# Fitting a helical minibinder to peroxiredoxin Bcp

Our target was the putative peroxiredoxin Bcp, assigned to a family of enzymes that reduce peroxides. The site was a patch of loops and short strands on its surface.

Here is the target: MLEIGQKAPDFCLPNQDEVEICLQDLKGKWVVLYFYPKDNTPGCTTEALDFTAHLEEFEELGAVVLGVSPQGCDSHKRFIEKKDLKVTLLCDEEIEVLKKYGAWGMKKMYGKEYEGVIRTTVLVDPQGNVAYIWPKVRVKGHVEKVLEKLRELIEN

And here is the starting minibinder, 64 residues long: DRRERLERELMRELRRARDRFEADESMSEAEFDRALDRLMYRYEREHGLDPDRVWEVFLEFVDQ

Predicted complex (target, then binder):
Amino acid sequence: MLEIGQKAPDFCLPNQDEVEICLQDLKGKWVVLYFYPKDNTPGCTTEALDFTAHLEEFEELGAVVLGVSPQGCDSHKRFIEKKDLKVTLLCDEEIEVLKKYGAWGMKKMYGKEYEGVIRTTVLVDPQGNVAYIWPKVRVKGHVEKVLEKLRELIEN
Amino acid sequence: DRRERLERELMRELRRARDRFEADESMSEAEFDRALDRLMYRYEREHGLDPDRVWEVFLEFVDQ
């Protein structure tokens, strides 16, 4: 289970342009990692647009915003283009990083089991440690809460 | 046809339930899950939608 204060699990994943992004190379910056289920769906579109709308504010605070989902890089690129997104989207087709961050879970419904992404946001500080976690995110108002928490953490 | 109409109706009802859950911070995740569960059994038992089709609609819904 991911805990505040631990070293953030390391990873390298391609972005929407198939450029490798490694968490280790982002030391010195805050990193907002948001894990979402699927490109081009209503909730995921709202979340990505909300991050896009506040992206300049995150950047002013020295933060990088990275979205992570199991769809491929072509899907992420089309999602970005179609919705005019400004966030970077990482392609976790093997579900490896999703699992490392606790954003993948077994669920039960209608007497059956299924697996899926648990919408999760993690703040990683400039030293590479987990500074805060939102498990089971509800999209409405979420990005504003992330920005507020980031400001709080930076000022303290 | 009727099956396709019922499947579209189920999808709409699942989406409405999610919209209510997201708007109401006092609703627990367990209450939301039970609402979805009751909705799926209703379409199976009251509307006669095949259980495998109910499940496939739900799987499509969770990807949204």

Binder helices 2 and 3 gathered around target M109 and Y110, with helix 3 also covering target K112 and Y114. Elsewhere, binder F21 and M27 met target R138, and binder D63 rested against target K38.

Every structure, and every verdict on binding, was computed rather than measured. Each candidate was made from the best design so far, which I'll call the template, and edits always refer to binder residues.

## Around target M109 and Y110

Let's begin with D37I+E44V, which our calculations indicated strongly disfavored complex formation. In the template, binder D37 lay against target M109 and hydrogen-bonded to the backbone of target Y110, while binder E44 bonded to that tyrosine's side chain. Neither hydrophobic replacement could supply such a bond. That may explain the result, though the candidate could not be placed reliably.

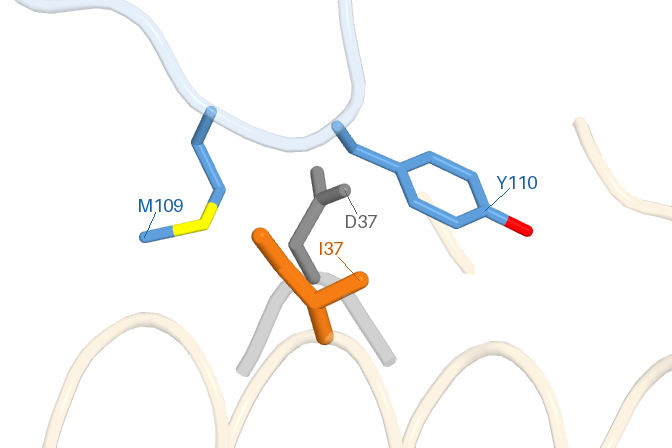
D37I beside target M109 and Y110, with the old side chain gray, the new one orange and target residues blue. In every panel, a dashed line is a polar contact in that particular model; the text follows the consensus of the predictions, so the two can differ.

L36Y+E44W was likely, relative to the template, highly detrimental to binding. Binder L36 had touched target M109, and binder E44 had held target Y110. With no trustworthy pose, I can only suggest that the large rings crowded this region or that the glutamate's bond was missed.

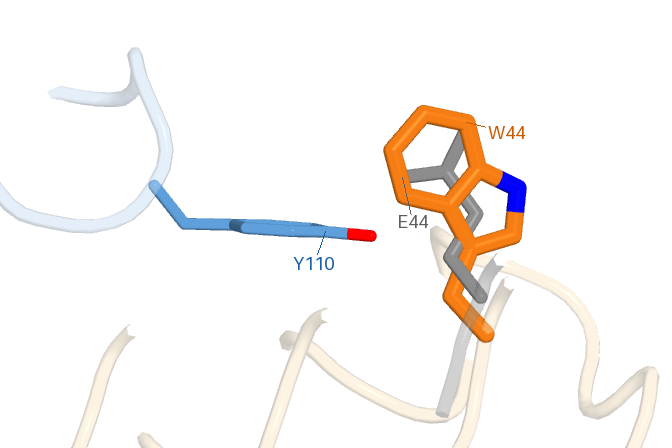
E44W near target Y110.

Under F21A+E29G, predicted binding was about preserved. Binder F21 had leaned on target R138, whereas the alanine met target P42. The glycine gave up a marginal contact with target K136, and the backbone of binder Q64 gained a hydrogen bond to target K38. Gains and losses may have balanced, and the template stayed.

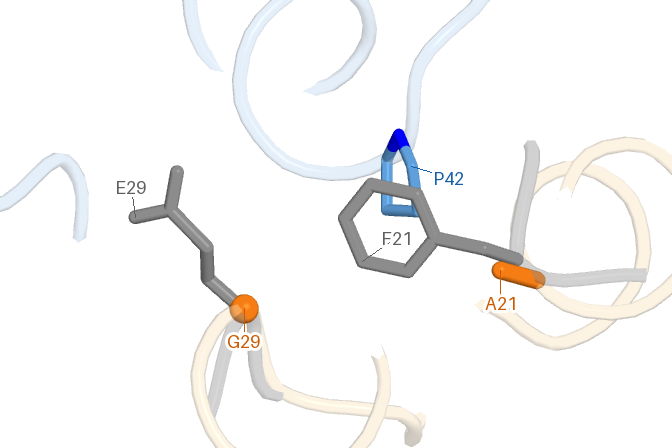
F21A+E29G with target P42, the old binder superimposed on the new pose.

E44Y+F58W yielded what was expected to be a much looser binder. It replaced both the glutamate bonded to target Y110 and the phenylalanine lying across target M109 and Y114. The added bulk may have fitted poorly, but no dependable structure emerged to show where.

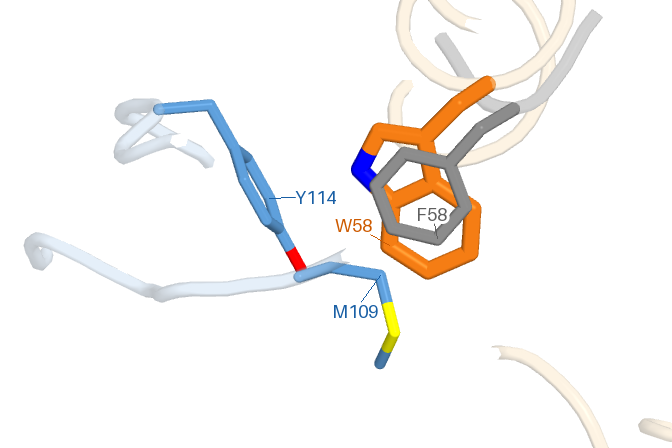
F58W beside target M109 and Y114.

If I had to sum up the prediction for D37F+L59Y, it'd be far worse. Binder L59 had only grazed target Y114, so my suspicion fell on position 37, where phenylalanine could not reproduce the bond to target Y110's backbone. The pose was uncertain, though, and either edit could have contributed.

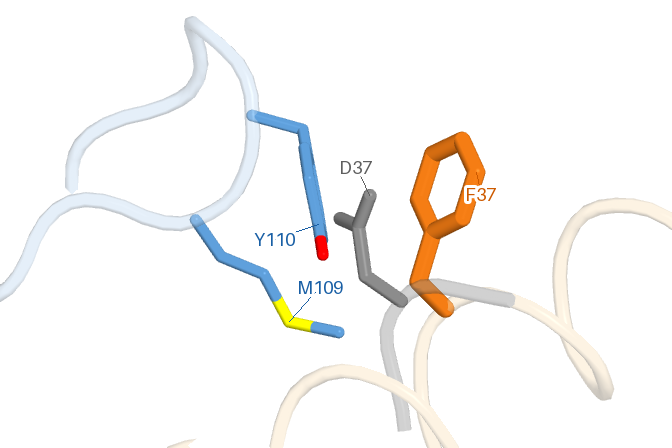
D37F with target M109 and Y110.

## The flanks at target R138 and Y114

Our calculations indicated that D24A+F58I disfavored complex formation. Binder D24 had scarcely reached target R138, while binder F58 had offered a flat ring to target M109 and Y114. A branched isoleucine might cover that surface less well, although the new contacts could not be established. The starting design remained the template.

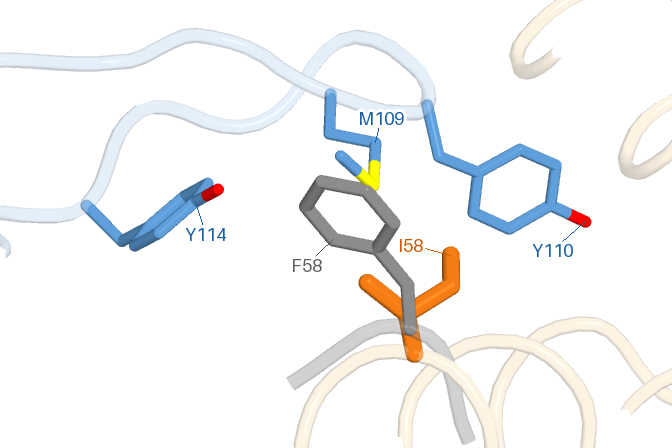
F58I among target M109, Y110 and Y114.

F21W+V62A was likely beneficial for binding, and it became the template. Binder W21 kept the packing against target R138 and added a hydrogen bond to it from its own backbone. Next door, binder E22 gained bonds to the backbone of target V139 and K140. Position 62 remained peripheral, brushing target Y114 and now P37. Perhaps the broader ring settled helix 1 against this loop, but the two edits were never separated.

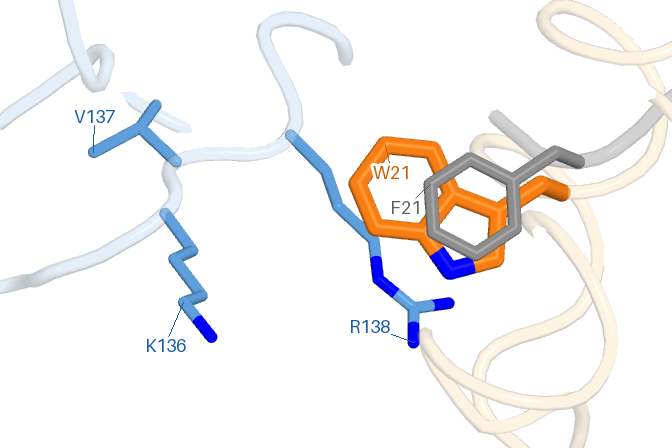
F21W alongside target K136, V137 and R138.

Under A23D+F58Y, modelled binding improved, and both edits were carried forward. Binder A23 had hardly touched target K140, whereas the aspartate formed a salt bridge with it. Binder Y58 kept the ring's contacts with target M109 and Y114 and added a hydrogen bond to the latter. Each edit thus gave a nearby polar group a partner, and either could have helped.

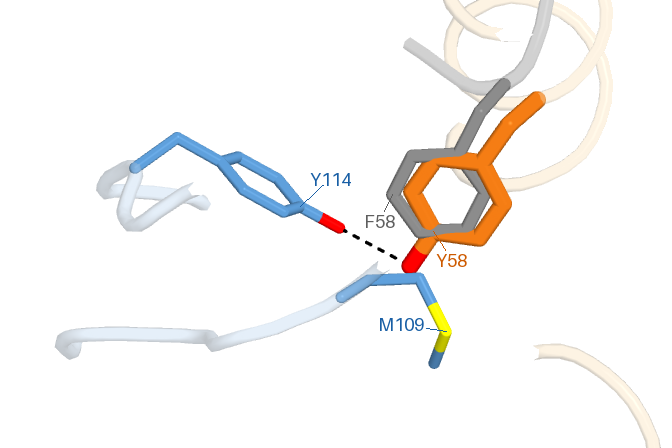
F58Y next to target M109 and Y114.

## The binder's tail and the central patch

M40L+Q64E yielded a binder predicted to be tighter, which became the new template. Leucine covered target M109 and Y110 as methionine had. Binder E64 retained the glutamine's contacts with target T41, P42 and R119, and added backbone-to-backbone hydrogen bonds with target G43 and C44. Those residues sat at the start of a helix, generally a welcoming place for negative charge. Binder P51 and L59 also settled onto target Y110 and Y114, respectively, so the gain could have come from either region.

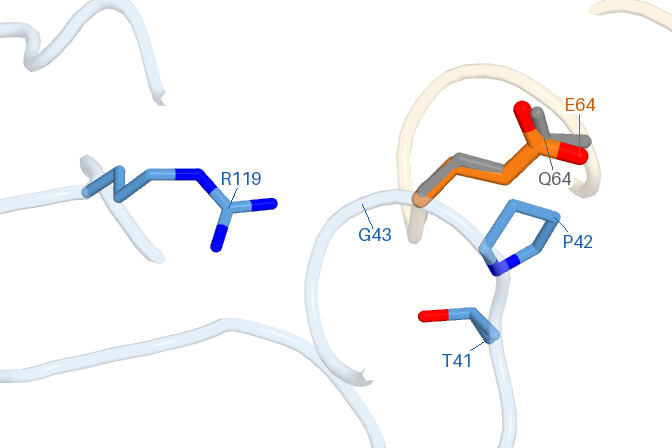
Q64E with target T41, P42, G43 and R119.

In a word, the forecast for H47K+V54I was neutral, and neither edit was kept. Binder position 47 made no lasting contact before or after, and isoleucine met target Y110 as valine had. Binder E44 stopped packing on that tyrosine, with no evident net cost.

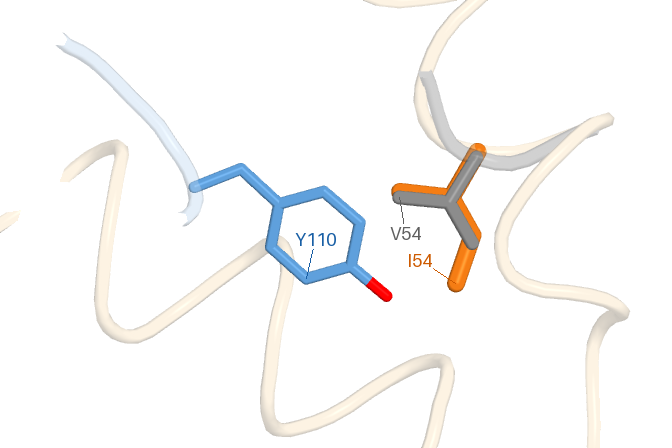
V54I beside target Y110.

Our calculations indicated that V54I+D63E was about neutral toward complex formation, leaving the template unchanged. Binder I54 again touched target Y110, and binder E44 again lost its packing there. Like the aspartate before it, binder E63 lay against target K38, formed a salt bridge with it, and bonded through its backbone to target T41. Either length of acid apparently served.

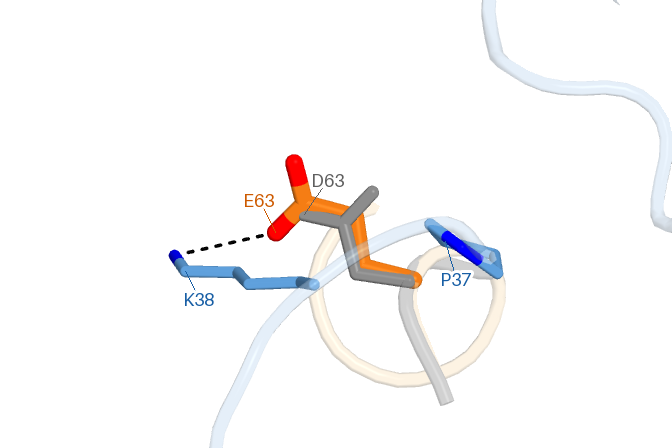
D63E near target P37 and K38.

W21T+E64Y was likely very detrimental to binding. The threonine still touched target R138 but lacked the backbone hydrogen bond. The tyrosine kept only target T41, losing P42 and the bonds to G43, C44 and R119. Binder E22 also lost its bond to target V139, and binder P51 came off target Y110. Disturbing both flanks together plausibly accounted for the large drop.

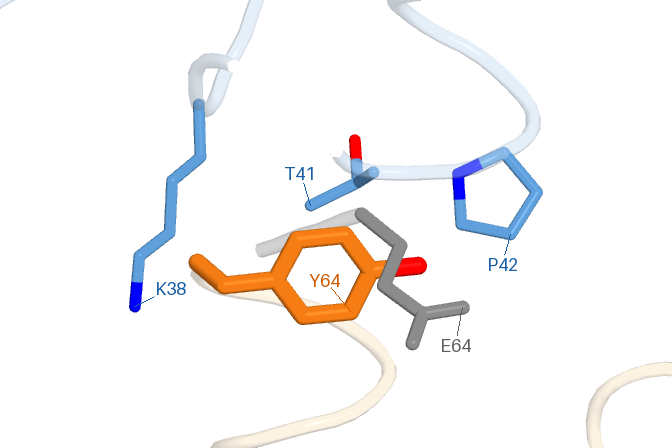
E64Y with target K38, T41 and P42, the old binder overlaid on the new pose.

## Polar partners across the interface

Under D37N+D63E, computed binding was essentially preserved, and the template stood. Binder N37 maintained the contact with target M109 and the bond to target Y110's backbone, while binder E63 maintained the salt bridge to target K38. Binder E44 and P51 lost their packing on target Y110. Recall the isoleucine and phenylalanine at position 37: the comparison suggested that hydrogen bonding mattered there more than charge.

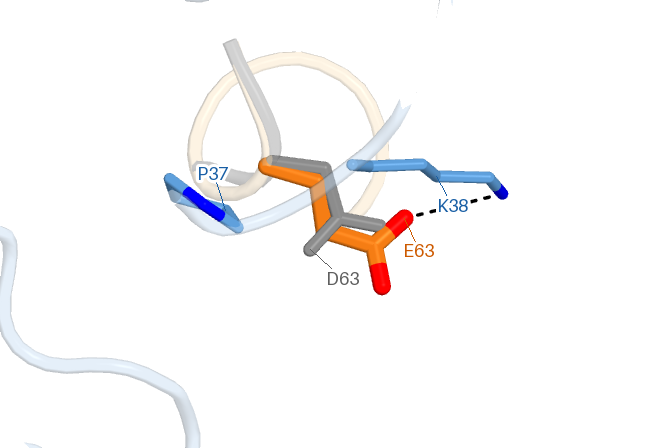
D63E alongside target P37 and K38.

E29D+Y41R yielded a binder expected to be roughly equivalent to the template, and was not adopted. The shorter acid exchanged a salt bridge with target K136 for one with target R138, and arginine took over the tyrosine's contact with target Y110. Binder D37, E44 and P51 lost some packing around target M109 and Y110, but the substitute interactions seemed sufficient.

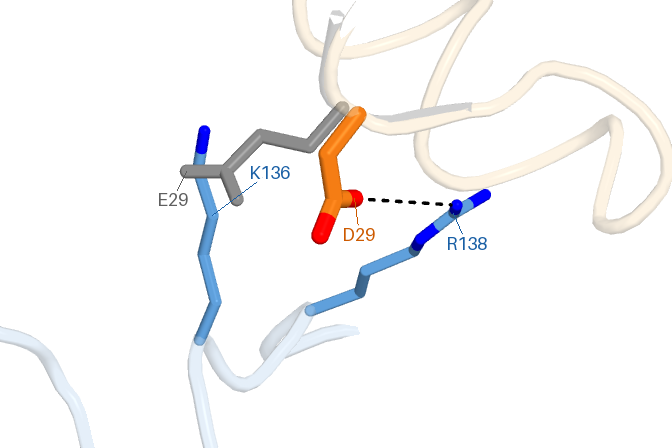
E29D with target K136 and R138.

I'd sum up M27D+D63Y as much worse in the calculations. The backbone of binder M27 had bonded to target R138, which the aspartate only skimmed. Binder Y63 lay against target P37 and K38 and kept its backbone bond to target T41, but could not form the salt bridge. Binder E22 also lost contacts with target V139 and K140. The new ring apparently failed to offset these losses.

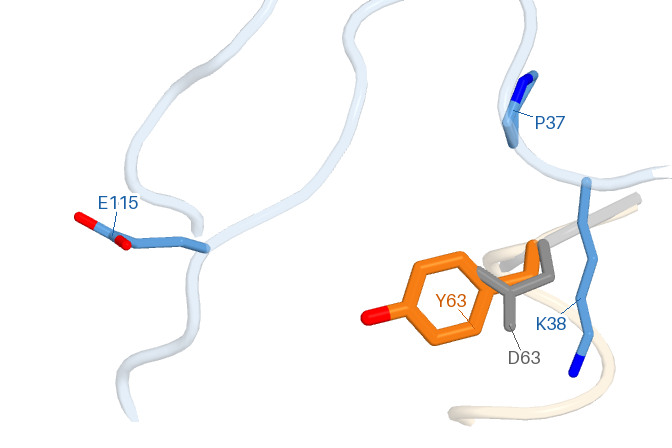
D63Y among target P37, K38 and E115.

Our calculations indicated that E44K+V54F strongly disfavored complex formation. The lysine still lay against target Y110, but without the glutamate's hydrogen bond. The phenylalanine, despite its size, made only glancing contact where valine had packed. The lost bond, the reversed charge or an ill-fitting ring could each have been responsible.

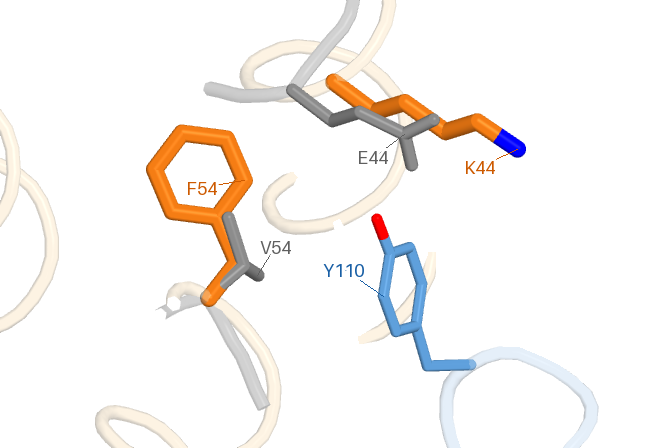
E44K+V54F around target Y110.

## The interface as a whole

The best design carried F21W+A23D+M40L+F58Y+V62A+Q64E. It was predicted to bind far better than the start, with a confidently modelled interface.

Here is its sequence: DRRERLERELMRELRRARDRWEDDESMSEAEFDRALDRLLYRYEREHGLDPDRVWEVYLEFADE

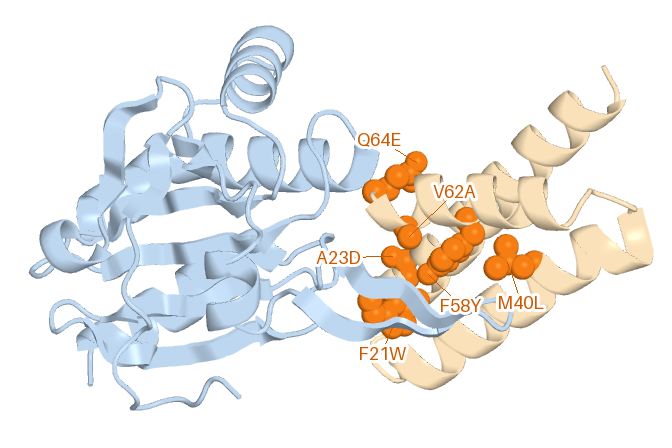
The whole final complex, with the target pale blue, the binder pale orange and side chains that differ from the start as orange spheres.

So what did this target want? At the center, the predictions favored hydrophobic cover for target M109, Y110 and Y114, supplied by binder L36, L40, W55, tyrosine at 58, and valine or isoleucine at 54. They also favored hydrogen-bond partners for target Y110: aspartate or asparagine at binder position 37, and glutamate at 44.

On one flank, they favored binder W21 and the backbone of M27 against target R138, with acids at binder positions 22, 23 and 29 facing that basic loop. On the other, they favored an acid at 63 for target K38, and a terminal glutamate whose backbone reached target G43, C44 and R119.

Because the edits came in pairs, my cautions about single positions are inferences. Still, the predictions argued against replacing binder E44, putting hydrophobic residues at 37, using tryptophan or isoleucine at 58, or introducing aromatic rings at 36, 54, 63 or 64.